Interviewer: The target is the regulatory protein Spx from Alphaproteobacteria.

Target sequence: MTIHFYGISNCDTVKKSRKWLEAKGLDYTFHDFKKEGVDEGKLEAWIAAHGVGTVLNKRGTTYRKLSDAEKAQAEDRHGAVKLLVQHPSMIKRPVVEYRIATGEGTLVGFKEDEWSAAFS

Starting minibinder: DNRIIAKGLLKNFFTGLRKAFAIAAKFDPKYAKDYLGAKALAKEIYERAKGKNVTIDELWEILFEIKKKYPGVNVDVIDDMLDQLEDAIDASQ

Predicted structure:
């Protein structure tokens, strides 16, 4: 059983989601995007599985400050990967990769019904 | 985005933002400056928004203006709280 949890440590959603896993007795490895950087291959895999619209968070001040050219770059999958490496705060968090007895997959963003189904 | 933020959701946003920064400052003293800035930011946004119907775009304009006054405030925390706010607005429809 392996669970990898990605996020930014001082974010409220990340703290709540880590607490949720711990309350379920699930062990996980935490990866901070700001400290470790973000692997382009993982970003490509997350985007392939969930789509750019899910992985790239447009709901924050970081996206809103991008130039028109950068926003256009964000519409292309390859361009989105490059932008997310440069601006990790635009990565929807948390991202959880899991491989457990009942299955494997990747979760993007905390949704209790989805997480309960994945770890039940 | 011209959707009006329900006052309860806006109150929850400001409460959550202040708490998130207070926790960060408690565990790492180098973020104490971020907490003071976030407190001032939350108070100023509240004063400008109280008694009004505030849209999502208006909240963002207020945040950008006040962020210039408090450049040390951690954008990751703000962006996280904005994402949660929009989730709550979507769920209320």

Designer: Every structure and outcome here reflects a computed prediction of the interface rather than a laboratory measurement.

Interviewer: Binder Leu82, in helix 4, only grazes target Arg59, Gly60 and Thr61. Would L82P hurt binding?

Designer: Yes, it's predicted to hurt, so the start remains the running best. The candidate has no reliable pose from which to read contacts. Proline lacks a backbone amide hydrogen and probably disrupts the helix.

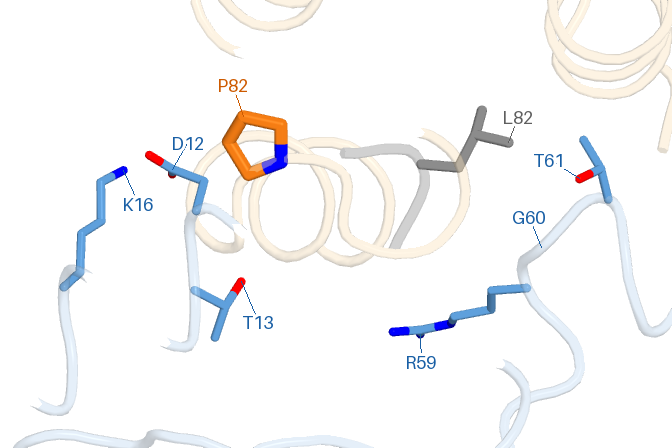
L82P laid onto the earlier design's pose, with the old side chain gray, the new one orange, and target residues including Arg59, Gly60 and Thr61 blue. In every panel, a dashed line is a polar contact in that particular model; a bond that most other predictions lack is treated as absent in the text.

Interviewer: Binder Trp60, in helix 3, rests against target Arg59, Gly60 and Arg64. Is W60Y worth it?

Designer: Probably, yes. A large gain in binding is predicted, making this the running best. Tyr60 packs against target Gly60, Thr61 and Arg64 and hydrogen-bonds to the Gly60 backbone. Tyrosine likely fits because it keeps an aromatic face while adding a hydroxyl that reaches the backbone.

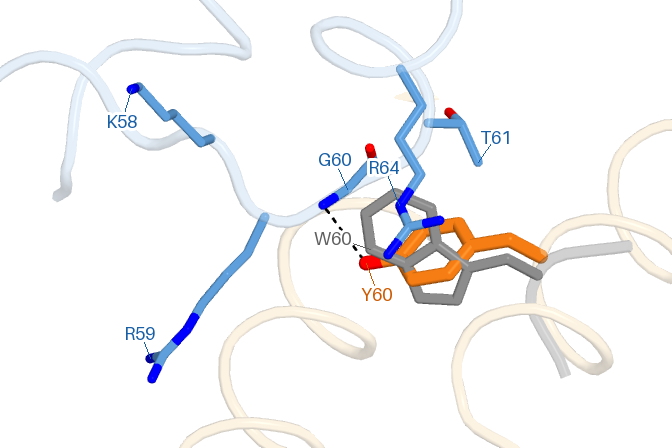
W60Y beside target Arg59, Gly60, Thr61 and Arg64.

Interviewer: Binder Asp80, in helix 4, touches target Cys11 and hydrogen-bonds to the backbone of Asp12 and Thr13, plus the Thr13 side chain. Is D80P a gain or a loss?

Designer: Seemingly a large loss in predicted binding. Pro80 keeps only the contact with target Cys11, and binder Asp76 loses several contacts too. Proline cannot replace those hydrogen bonds and may also distort the helix.

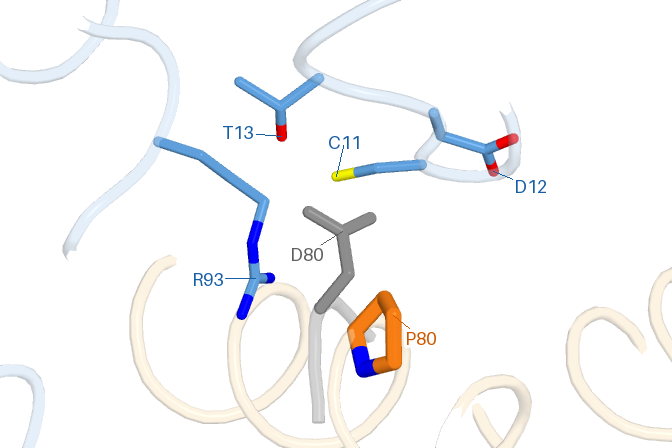
D80P with target Cys11, Asp12, Thr13 and Arg93.

Interviewer: Those bonds hold binder Asp80 near the like charge of target Asp12. Would the neutral D80N hurt?

Designer: Yes, it's predicted to hurt badly. Asn80 still touches target Cys11 and bonds to Thr13, but the backbone bonds disappear. Aspartate probably caps the start of that target helix, where exposed amides welcome a negative charge enough to outweigh the repulsion.

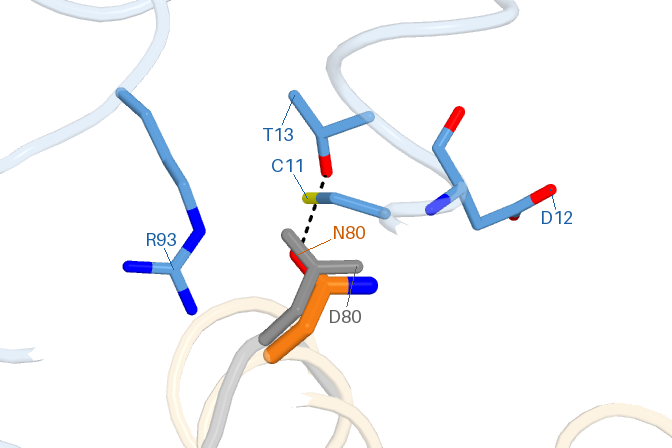
D80N near target Cys11, Asp12, Thr13 and Arg93.

Interviewer: Further along helix 4, binder Asp87 forms a salt bridge with target Arg59. Is D87L worthwhile?

Designer: Probably not; binding is predicted to fall. Leu87 lies against the arginine, but that nonpolar contact apparently cannot make up for the lost charge pairing.

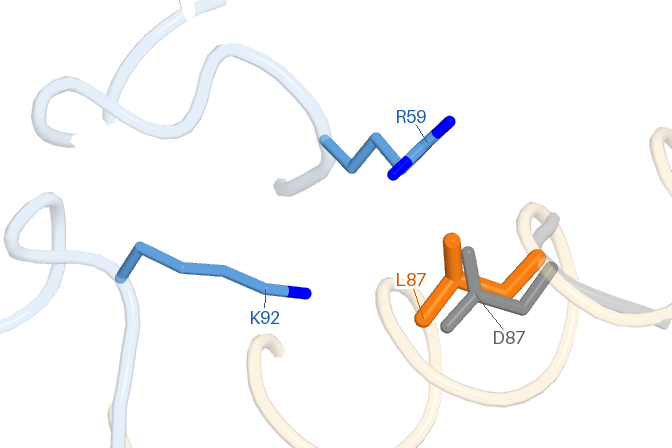
D87L with target Arg59 and Lys92.

Interviewer: Its neighbour, binder Glu86, both packs against target Arg59 and forms a salt bridge with it. Is E86F a gain or a loss, in your view?

Designer: A predicted gain, and E86F joins W60Y in the running best. Phe86 keeps the packing without the bridge, perhaps because a flat ring suits arginine's broad surface. Binder Tyr60 switches its backbone bond from target Gly60 to Arg59, binder Asp83 adds a hydrogen bond to that arginine, and binder Leu63 meets target Thr61.

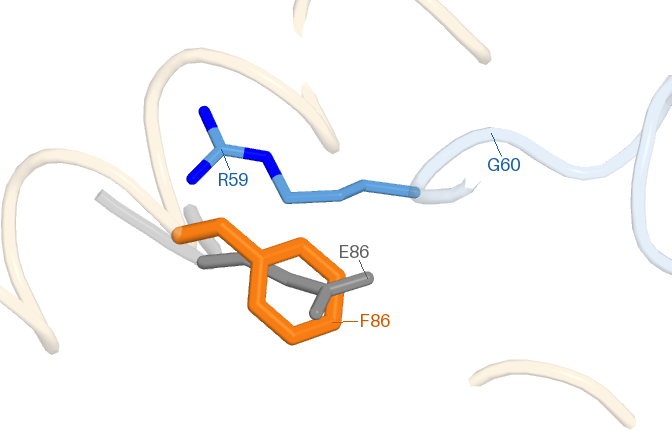
E86F beside target Arg59 and Gly60.

Interviewer: Binder Asp80 still holds the backbone of target Asp12 and Thr13. Would reversing its charge with D80K hurt?

Designer: Yes, a steep drop is predicted. Lys80 makes a salt bridge with target Asp12 but gives up the hydrogen bonds, and binder Asp83 loses its bridge to target Arg59. Satisfying the backbone seems to matter more here than complementing the nearest charge.

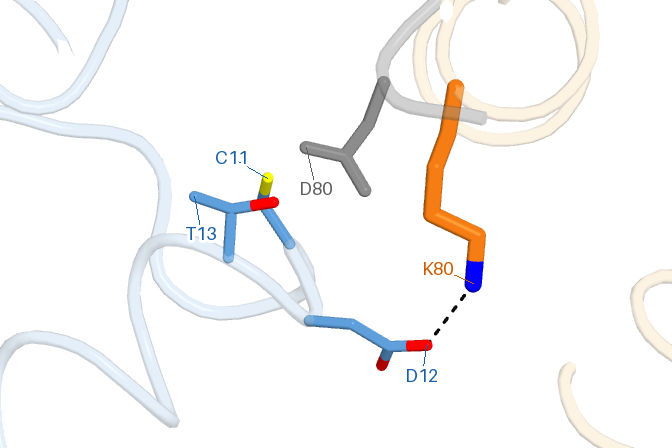
D80K with target Cys11, Asp12 and Thr13.

Interviewer: Binder Asp79, in helix 4, sits against target Gly60 and Thr61, hydrogen-bonding to the backbone and side chains of Thr61 and Thr62. Is D79Y worth making?

Designer: Probably not; binding is predicted to fall sharply. The modelled placement is too uncertain to describe new contacts. A bulky ring presumably cannot reproduce the bonds around a compact carboxylate.

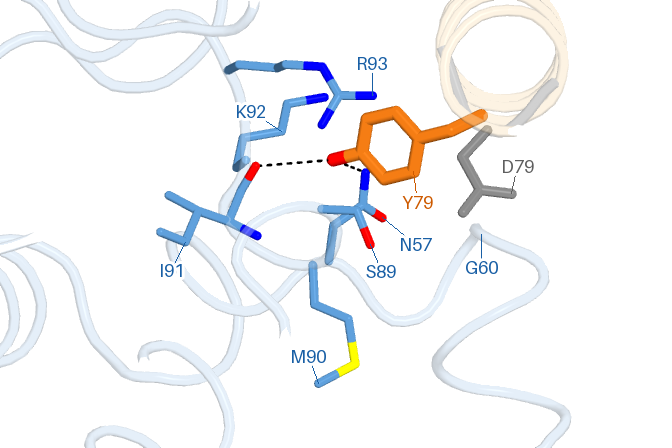
D79Y among target Asn57, Gly60, Ser89, Lys92 and Arg93.

Interviewer: With Phe86 now present, is D80N a gain or a loss? Again it replaces the binder aspartate bonded to target Asp12 and Thr13.

Designer: A large predicted loss here too. Asn80 touches target Cys11 and bonds to Arg93, leaving the backbone it held, while binder Gln84 loses its hydrogen bonds. Similar shape is apparently no substitute for the charge.

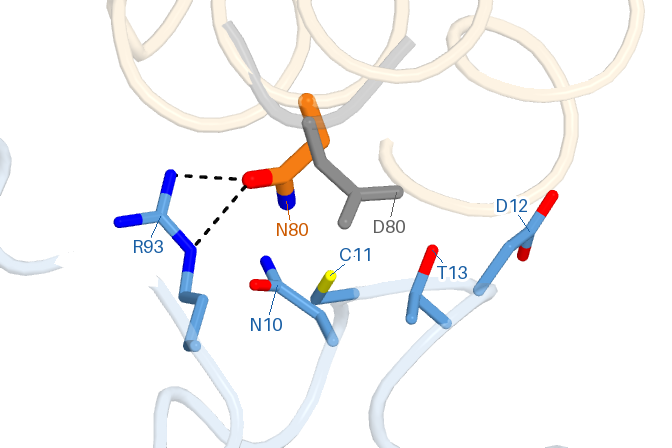
D80N with target Asn10, Cys11, Asp12, Thr13 and Arg93.

Interviewer: Binder Phe86 leans on target Arg59. Would F86Q weaken binding?

Designer: Yes, it's expected to, so phenylalanine stays. Gln86 still contacts the arginine, but binder Leu63 comes away from target Thr61. Both glutamate and glutamine trail phenylalanine, suggesting that the ring's larger nonpolar surface is useful.

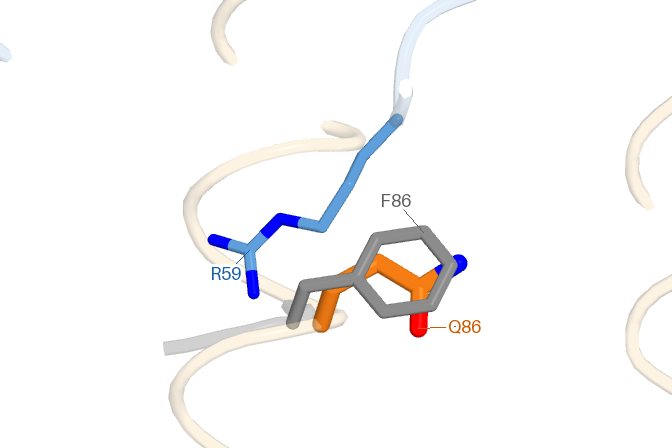
F86Q beside target Arg59.

Interviewer: Back at binder Asp79, with its bonds to target Thr61 and Thr62, is D79F worth it?

Designer: Probably not; a large loss is predicted. Phe79 makes none of those bonds and only brushes target Ser89 and Arg93. As with tyrosine, a ring seems ill suited to a site offering backbone amides and threonine hydroxyls.

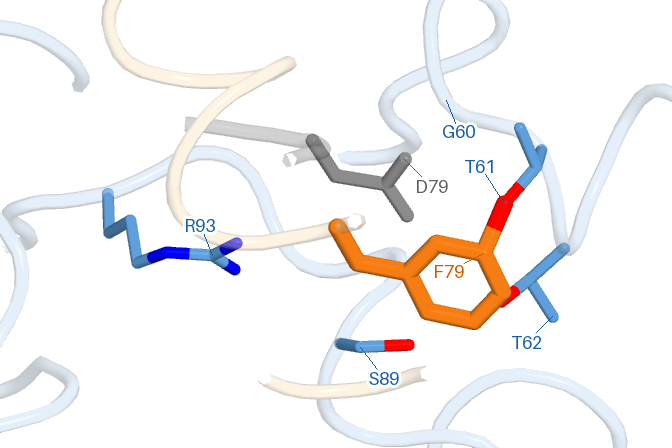
D79F with target Thr61, Thr62, Ser89 and Arg93.

Interviewer: Binder Asp83, in helix 4, hydrogen-bonds to target Asn57 and forms salt bridges with Arg59 and Lys92. Gain or loss for D83Y?

Designer: A loss, as modelled. Tyr83 packs among target Asn57, Arg59, Gly60 and Arg93 and bonds to the Ser89 backbone. However, its salt bridges vanish, as does the one from binder Asp87. This basic patch likely favors charge over extra packing.

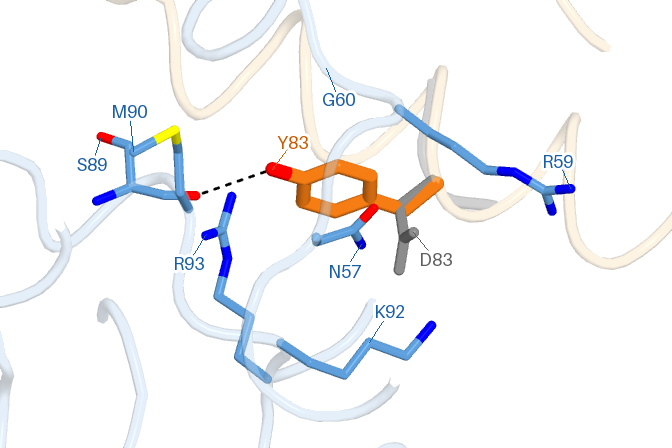
D83Y among target Asn57, Arg59, Ser89, Lys92 and Arg93.

Interviewer: Binder Asn74, in a loop, lightly contacts target Asn10 and Lys34. Would N74S hurt?

Designer: No, it's predicted to help, actually, and it enters the running best. Ser74 only skims target Asn10, so the contacts don't explain the gain.

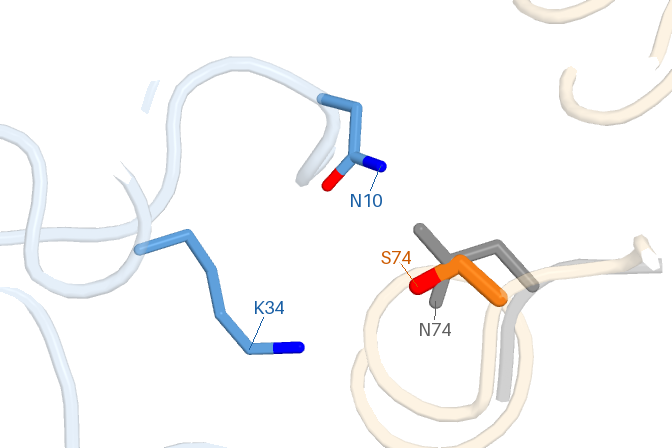
N74S near target Asn10 and Lys34.

Interviewer: Binder Leu63, in helix 3, presses against target Thr61. Is L63T worthwhile?

Designer: Probably not; predicted binding falls a long way. Thr63 scarcely reaches target Thr61, and binder Tyr60 loses its contact there too, although new contacts appear elsewhere with target Asn10 and Lys15. Leucine's longer nonpolar side chain may hold this cluster together.

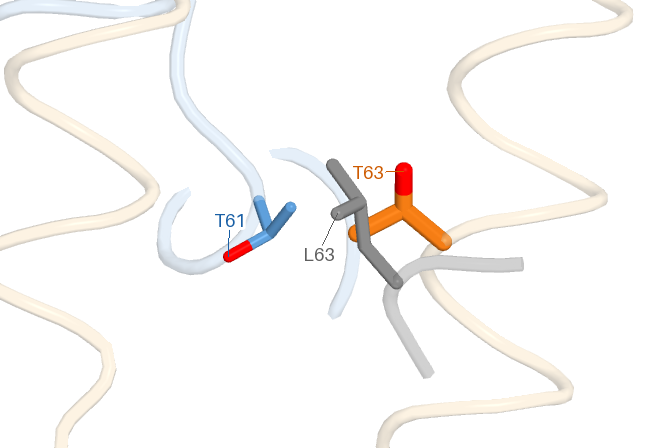
L63T beside target Thr61.

Interviewer: Binder Gln84, in helix 4, hydrogen-bonds to target Asp12 and Thr13. Would you call Q84F a gain or a loss?

Designer: A large predicted loss. Phe84 rests on target Asp12 without either bond. It probably covers a charged group while offering it no polar partner.

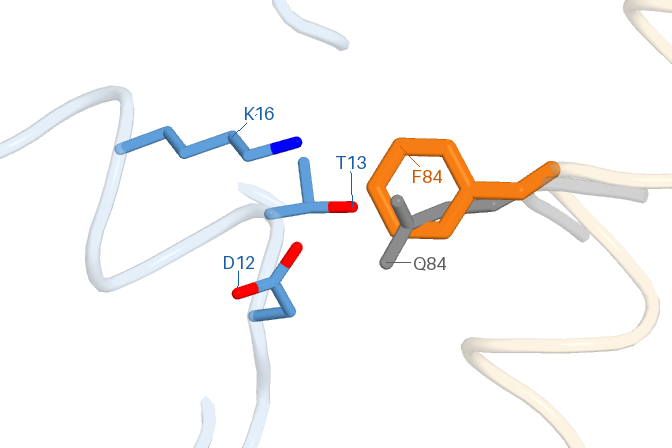
Q84F with target Asp12, Thr13 and Lys16.

Interviewer: Would Q84S hurt, putting a small polar residue where the binder's glutamine bonds to that same pair?

Designer: Yes, it's predicted to hurt, though less than phenylalanine. Ser84 loses the bonds and hardly reaches target Thr13. The position seems to need length as well as polarity.

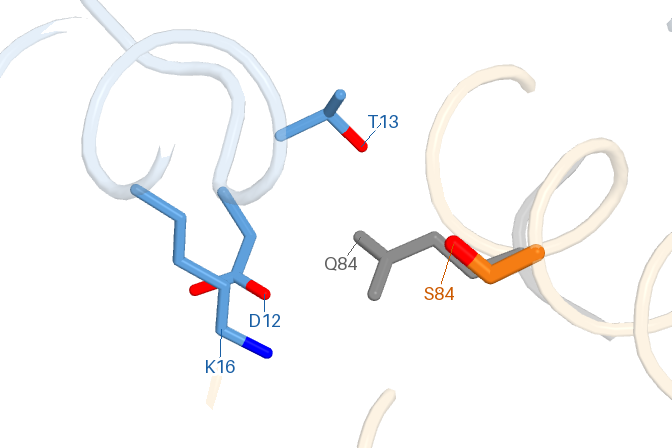
Q84S with target Asp12, Thr13 and Lys16.

Interviewer: Binder Phe27, in helix 1, has no consistent contact with the target. Is F27E worth it?

Designer: Probably, yes. A gain is predicted, and this candidate becomes the running best. Glu27 forms a salt bridge with target Lys15, which likely adds an attachment point where the ring offered none.

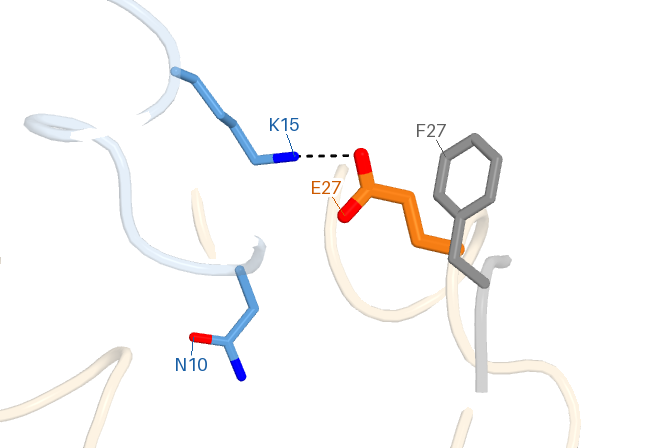
F27E near target Asn10 and Lys15.

Interviewer: Binder Asp90, late in helix 4, has a salt bridge to target Arg59. Is D90Q a gain or a loss?

Designer: Seemingly neither; the prediction is a wash, so Asp90 stays. Gln90 hydrogen-bonds to the same arginine, and binder Tyr60 gains packing against it, which may offset the missing bridge.

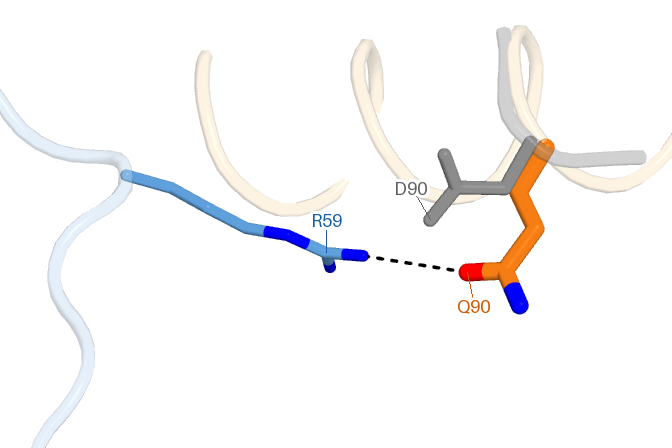
D90Q beside target Arg59.

Interviewer: Which candidate is best overall?

Designer: The one carrying the mutations F27E/W60Y/N74S/E86F. It is predicted to bind far better than the start, with a confidently modelled interface.

Its sequence is: DNRIIAKGLLKNFFTGLRKAFAIAAKEDPKYAKDYLGAKALAKEIYERAKGKNVTIDELYEILFEIKKKYPGVSVDVIDDMLDQLFDAIDASQ

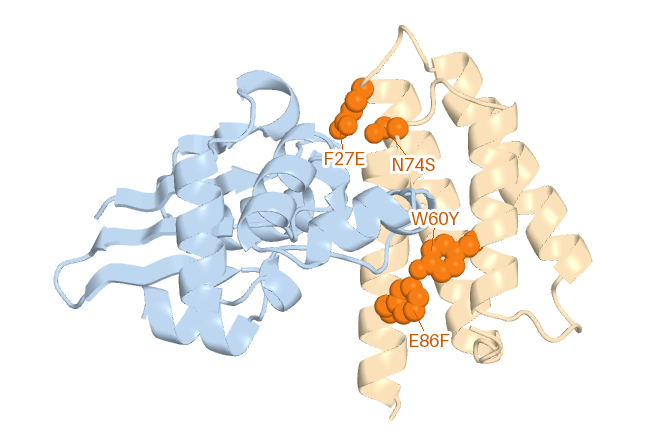
The whole final complex, with the target pale blue, the binder pale orange, and the side chains of F27E/W60Y/N74S/E86F as orange spheres.

Interviewer: What does this target want from a binder?

Designer: The predictions favor an acidic helix 4 with precisely placed hydrogen bonds. Binder Asp79 engages target Thr61 and Thr62, while binder Asp80 and the long, polar Gln84 engage target Asp12 and Thr13. Around target Arg59, they favor negative charge at binder positions 83 and 87 and an aromatic ring at 86, while position 90 accepts aspartate or glutamine.

On helix 3, they favor binder Tyr60 for its ring and hydroxyl, and Leu63 for nonpolar packing against target Thr61. Elsewhere, they favor an acid at binder position 27, facing target Lys15, and serine at binder position 74, which hydrogen-bonds to target Asn10 in the final model.

They argue against proline in helix 4, shorter side chains at binder positions 63 and 84, neutralizing or reversing binder Asp80, and trading the polar contacts at 79, 83, 84 or 87 for hydrophobic bulk.